Nanobody variants against an Enterobacterales sugar O-acyltransferase

The target is a sugar O-acyltransferase from Enterobacterales, or possibly one domain of it. The site lies in the N-terminal part of the sequence, where a short strand is bordered by helices and loops.

Target sequence: MKKNLLILGAGGHGRCIAEVAALTGEYSQVDFLDDSWQTEAEQVSNIIGRMEHLAEHKYAFSHIIIGVGNNSVREKLQAEVLAQSMNLATLVHPTAFISPSAQIGRGTVVFAGVVIGPNTRVGDNVIVNCNSTIDHDGFVDDFAHLGVGVQLAGSSQIGRSVFIQAGSCAGFGAVAEPYAVFAPGSVLKSRV

Starting nanobody, 118 residues: EVQLVESGGGLVQPGGSLRLSCAASGFTFSDYVMSWVRQAPGKGLEWIGRIHRDYNAEYNPSLKSLVTISRDNSKNTLYLQMNSLRAEDTATYYCARYNIFHLGMDYWGQGTTVTVSS

Here is the predicted structure of the unmutated complex.
Amino acid sequence: MKKNLLILGAGGHGRCIAEVAALTGEYSQVDFLDDSWQTEAEQVSNIIGRMEHLAEHKYAFSHIIIGVGNNSVREKLQAEVLAQSMNLATLVHPTAFISPSAQIGRGTVVFAGVVIGPNTRVGDNVIVNCNSTIDHDGFVDDFAHLGVGVQLAGSSQIGRSVFIQAGSCAGFGAVAEPYAVFAPGSVLKSRV
Amino acid sequence: EVQLVESGGGLVQPGGSLRLSCAASGFTFSDYVMSWVRQAPGKGLEWIGRIHRDYNAEYNPSLKSLVTISRDNSKNTLYLQMNSLRAEDTATYYCARYNIFHLGMDYWGQGTTVTVSS
């Protein structure tokens, strides 16, 4: 049975997720919920309702993914999806390399050119953006967002809902406390 | 080349029924979600519904009681059954192919005109 995907959020991030879904070959249809939705059916559009309409659509879609970059909004929306007993998709871009020993949580999206090394665990609803590396024995907790080109050496520990912006890097044993935000080009500190 | 050709339109009395067909060629029909859309004179496009590869159909809620979409993948043909037609159902009816990379309909037929009039 072919999969149908509903993306919560039709902004830039959500549309990038739609492309990943298309490239996997696992989905035959992608639609969006977005609060910009008009109530009239006269427009032919891939936005089919507002976020508040989630329950009305659950029987038409096999999988849901949150297409919102903001970590706290993504966490709230995931709670709503799970309350409806809907299935969260995990999406991996075909050009990403995920070590066979790595683990990737539900609702997480892994974009183009990402490398995830051996024994690394990535939590639920994480964004691993284009060209990021999480090397061996890493841990990235739920709702974190690694921006484009983020480079983490081995044994990193990235807390819940951390946001690491573009081009940031870390040496071995990096630590980020939950909810920390790192500006573009940051160098994260290590445990010692 | 992708082609979609609608047929079966014409004049029908109020309360009547009509079945439209859309013949598809130039692509693997069974791989695609297909849609029906209509345009009444002087109005915008109105989405009627779609049918998935697994034959499940979804409809514009305002039209759900009036229409049924079906497909025959062995004949590369999409169907629209319309019942209890009213004057407001007078429109040009189009079939269209969904393209997941476009997140929308990439090819449309030229349409078939339905006129509901006594």

All structures and outcomes here are computed, so statements about binding describe the quality of a predicted interface and rest on no experiment.

In the starting model, the nanobody's CDR2 and CDR3 meet around target Q29, V30 and D31, with binder R50 forming a salt bridge to D31. CDR3 also reaches the target helix bearing A18 and A22, while framework residues V37 and W108 rest against target V44. Each candidate is made from and compared with the baseline, the best design so far, which at first is the starting nanobody.

The first candidate, V33N+D54V, is predicted to be very damaging. In the baseline, V33 of CDR1 only grazes target S28 and Q29, and D54 of CDR2 just reaches target M1. With one made polar and the other stripped of its charge, the nanobody can no longer be placed reliably. Such faint contacts do not explain the loss, and neither swap can be blamed alone.

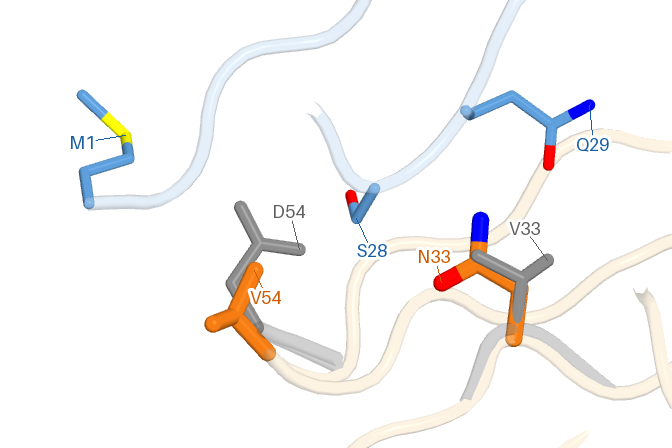
V33N+D54V is overlaid on the baseline pose near target M1, S28 and Q29, with old side chains gray, new ones orange and target residues blue. Only one of the repeated predictions is pictured each time, with dashes for its possible hydrogen bonds; the text goes by what most predictions agree on, which may be fewer bonds.

With L103Y, predicted affinity is far lower. This CDR3 leucine sits against target A18, V30 and F32, and its backbone hydrogen-bonds to target N46. The tyrosine variant has no dependable binding mode, perhaps because a large ring with a hydroxyl fits this nonpolar patch poorly.

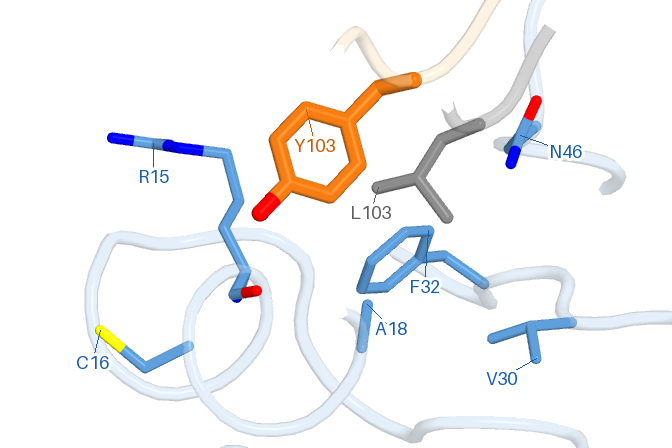
L103Y is shown with target A18, V30, F32 and N46.

V33Y is predicted to destabilize the complex severely. A small side chain lightly touching target S28 and Q29 becomes a bulky one, and the docking becomes uncertain. There may be too little room for a ring between CDR1 and the target.

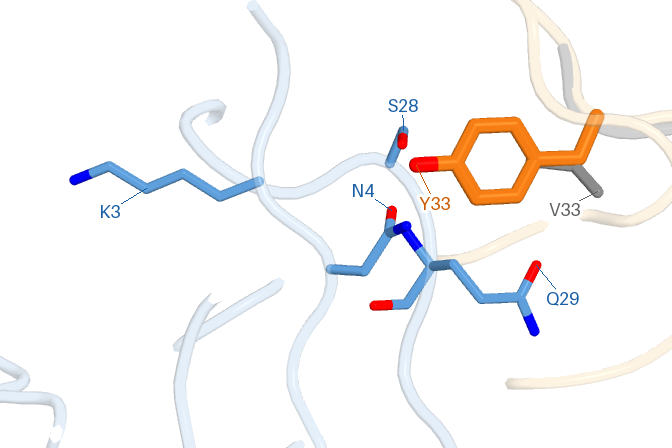
V33Y is overlaid on the baseline pose beside target K3, N4, S28 and Q29.

H52S, in CDR2, gives much lower predicted affinity. The histidine ring lies against target Q29, whereas the serine variant yields no trustworthy complex. Serine can still hydrogen-bond, but it is probably too short to replace the ring's surface.

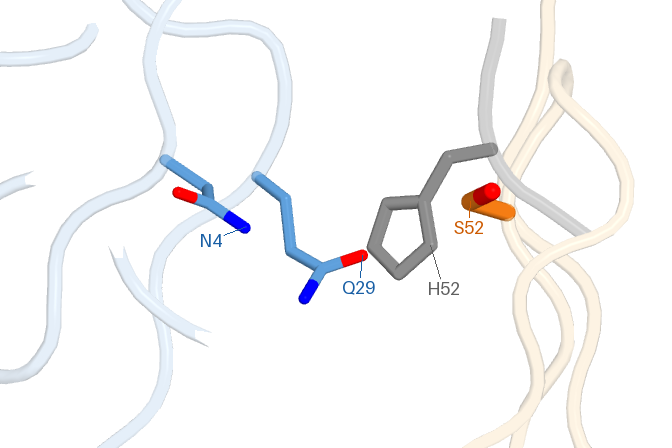
H52S is shown with target N4 and Q29.

L103N is predicted to be highly damaging, leaving the nanobody's position unresolved. Asparagine is close to leucine in size, but it would put an amide against target A18, V30 and F32. Burying a polar group without partners is costly, which suggests that this position needs hydrophobicity as well as fit.

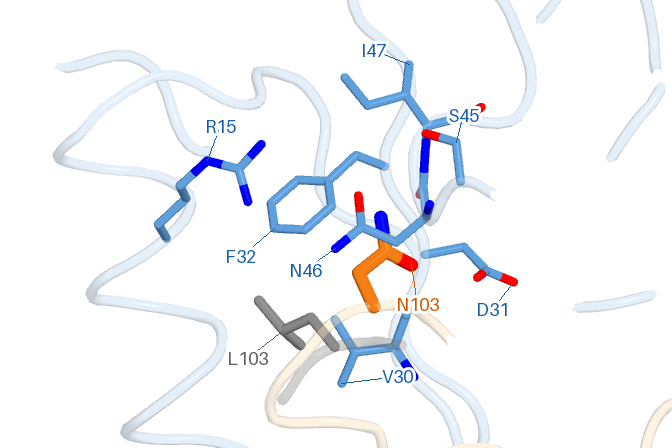
L103N is overlaid on the baseline pose among target V30, D31, F32 and N46.

Y98N lowers predicted affinity sharply. The CDR3 tyrosine leans on target Q29 and hydrogen-bonds to the backbone of target V30. No convincing complex emerges with asparagine, which likely lacks the reach for that bond and the flat face for packing.

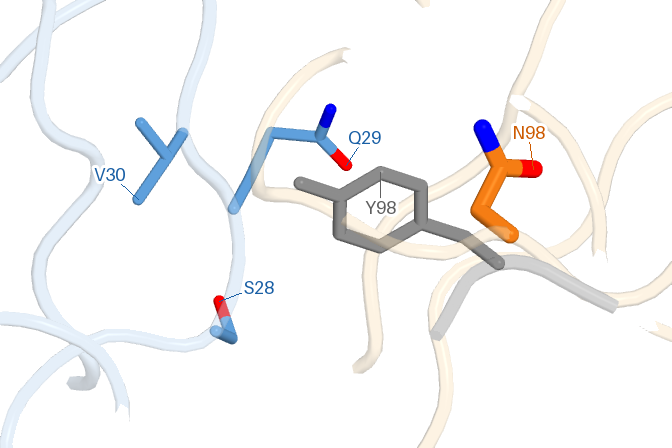
Y98N is overlaid on the baseline pose next to target S28, Q29 and V30.

D54W+I100V is predicted to be strongly destabilizing, and its binding mode is uncertain. Binder D54 hardly meets target M1, while I100 in CDR3 nestles among target A22, Y27 and V30. Valine may underfill that space, or tryptophan may crowd CDR2, but the pair does not separate these possibilities.

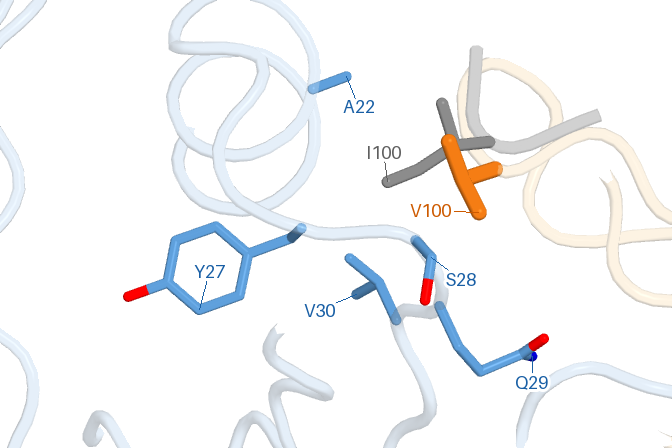
I100V is overlaid on the baseline pose with target A22, Y27 and V30.

M105L is predicted to be highly advantageous and becomes the baseline. The CDR3 methionine presses against target V44, which the leucine only brushes, and a hydrogen bond appears between binder N60 and target Q43. The lighter local contact does not explain so large a gain. One possibility is that the branched, less flexible leucine helps seat CDR3 against the framework.

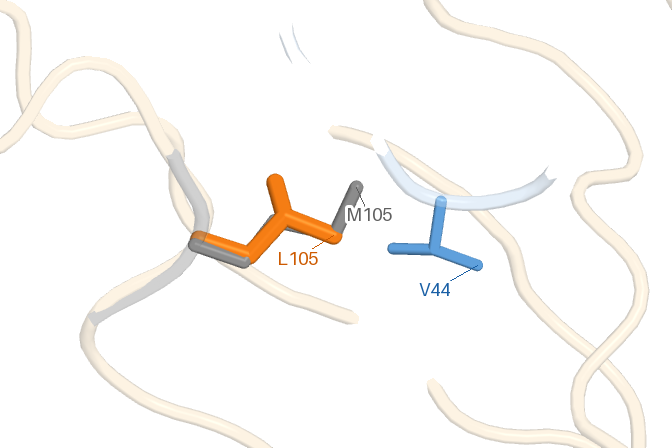
M105L is shown beside target V44.

Adding R53L raises predicted affinity, and the swap is carried forward with M105L. The CDR2 arginine lies against target K2 and S28, while leucine keeps only the S28 contact. Removing a positive charge from beside a lysine plausibly relieves repulsion. Elsewhere, binder L105 closes in on target V44 and the bond from binder N60 to target Q43 disappears, so that bond seems dispensable.

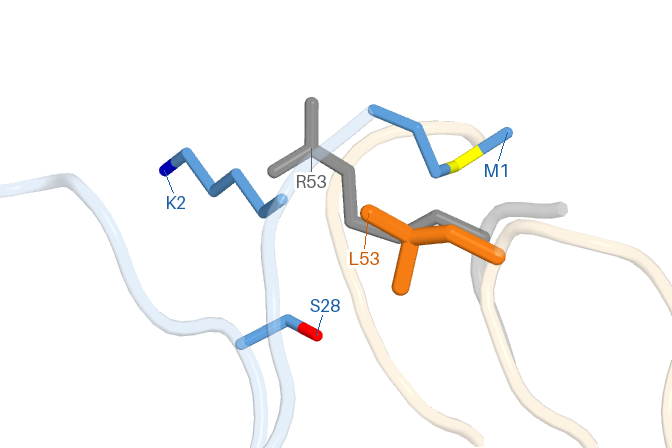
R53L is shown with target M1, K2 and S28.

E58P is predicted to be tolerated, with essentially no change, so the baseline stays. The CDR2 glutamate only skims target A60, and proline makes no consistent contact. Binder V33 gains contact with target Q29, binder H52 trades its Q29 contact for a hydrogen bond to target N4, and binder L105 eases off target V44. These gains and losses may cancel.

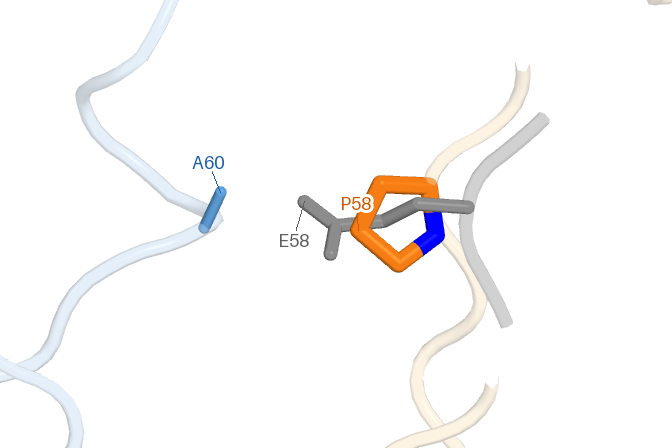
E58P is shown near target A60.

For I100T+L103F, predicted affinity is far lower, and the nanobody finds no reliable placement. In the baseline, I100 touches target A22 and the stretch from Y27 to V30, while L103 covers target A18, V30 and F32. Threonine adds polarity and phenylalanine adds bulk, and either or both could disturb this largely nonpolar fit.

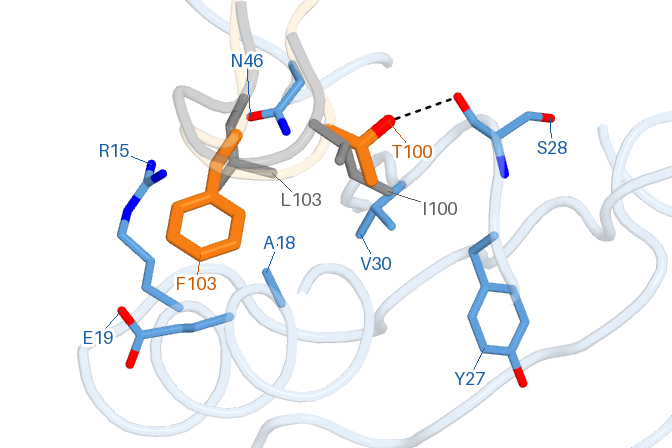
I100T+L103F is shown with target A18, Y27, S28, V30 and N46.

Y98S is predicted to destabilize the complex greatly, again without a well-defined bound structure. Serine keeps a hydroxyl but probably cannot bring it to the backbone of target V30 or cover target Q29. Together with Y98N, this suggests that a short polar side chain cannot stand in for the tyrosine.

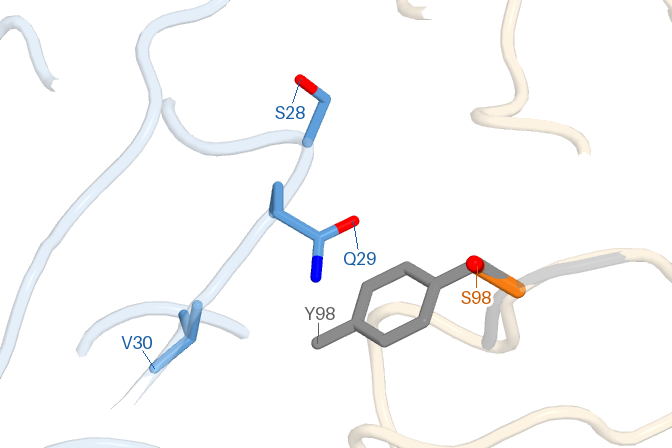
Y98S is overlaid on the baseline pose beside target S28, Q29 and V30.

V33S+E58P is predicted to stabilize the complex, and both swaps join the baseline. Where binder V33 rests on target S28, serine hydrogen-bonds to target Q29. At position 58, the glutamate's marginal contact gives way to a proline seated against target A60 and F61. The whole nanobody shifts: framework K43 and G44 engage target E40, and framework L45 forms a backbone-to-backbone hydrogen bond with target A41. In exchange, binder I100 leaves target Y27, and binder F101 leaves target A22 and L23. Since E58P alone is neutral, the gain appears to need the serine, but V33S is not tested alone and may depend on the proline.

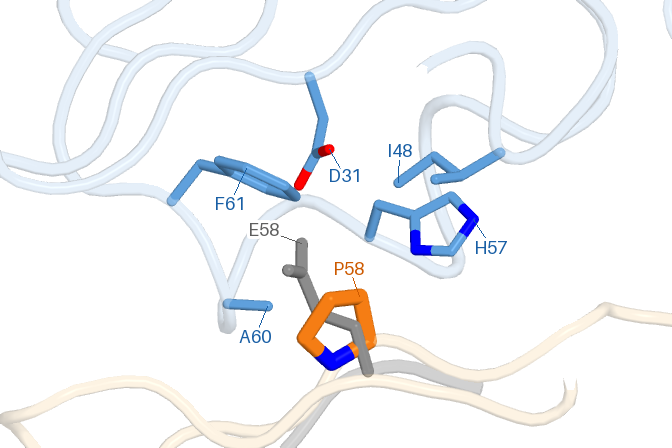
E58P is shown with target D31, I48, H57, A60 and F61, with the previous binder overlaid on the new pose.

H52N is predicted to be damaging and is not kept. In the shifted baseline, the histidine contacts target N4, Q29 and F61, with hydrogen bonds to N4 and the backbone of target A60. Asparagine retains only the packing against N4, and a new bond from binder N56 to the backbone of target Y59 apparently does not compensate. As with H52S, the loss of the ring is the likely cause.

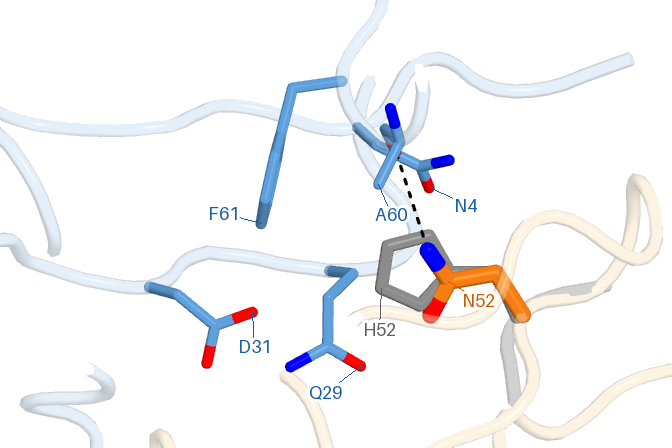
H52N is shown among target N4, Q29, D31, A60 and F61.

With N56G, predicted affinity is much lower. The CDR2 asparagine sits against target A60, which glycine scarcely reaches. Binder H52 switches its hydrogen bond from target N4 to S28, binder Y55 moves onto target N4 and S62, and framework K43 and G44 lose target E40. Glycine may loosen CDR2 enough to change how the whole nanobody sits.

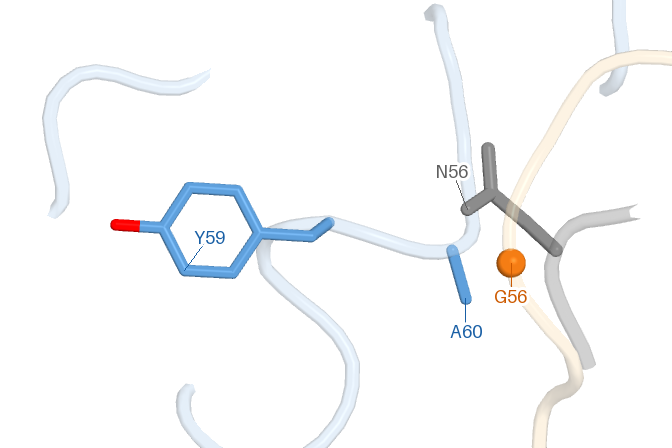
N56G is shown with target Y59 and A60.

The best design overall carries V33S+R53L+E58P+M105L. Its interface is modelled with confidence, and its predicted affinity is far higher than that of the starting nanobody.

Final sequence: EVQLVESGGGLVQPGGSLRLSCAASGFTFSDYSMSWVRQAPGKGLEWIGRIHLDYNAPYNPSLKSLVTISRDNSKNTLYLQMNSLRAEDTATYYCARYNIFHLGLDYWGQGTTVTVSS

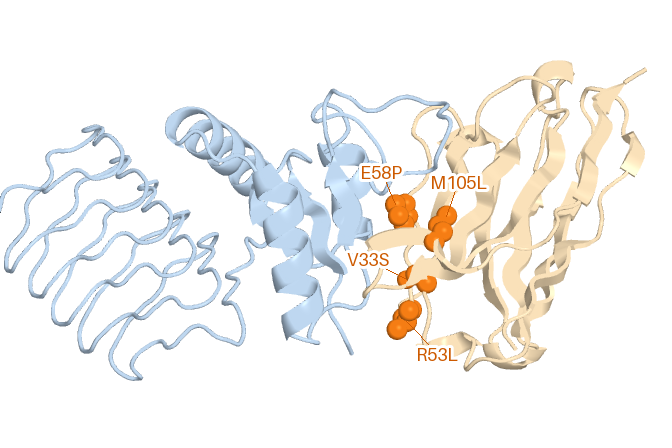
The final complex is shown with the target pale blue, the binder pale orange and the side chains that differ from the start as orange spheres.

The predictions favor a binder that surrounds target Q29, V30 and D31 with CDR2 and CDR3. In CDR3, that means tyrosine at 98 to reach the backbone of target V30, and leucine at 103 against target A18 and V30. Isoleucine at 100 is worth keeping for its broad contact, though it is only ever changed in paired swaps. In CDR2, the models favor histidine at 52 to bridge target N4, Q29, A60 and F61, uncharged leucine at 53, and asparagine at 56. Binder R50 retains its salt bridge to target D31 but is never varied. Serine at 33 is favored together with proline at 58, as is leucine at 105, which joins framework V37, L45, W47 and W108 around target V44.

The same predictions argue against short polar residues at binder positions 52 and 98, tyrosine or asparagine at 103, a bulky ring at 33, glycine at 56, and a positive charge at 53 beside target K2.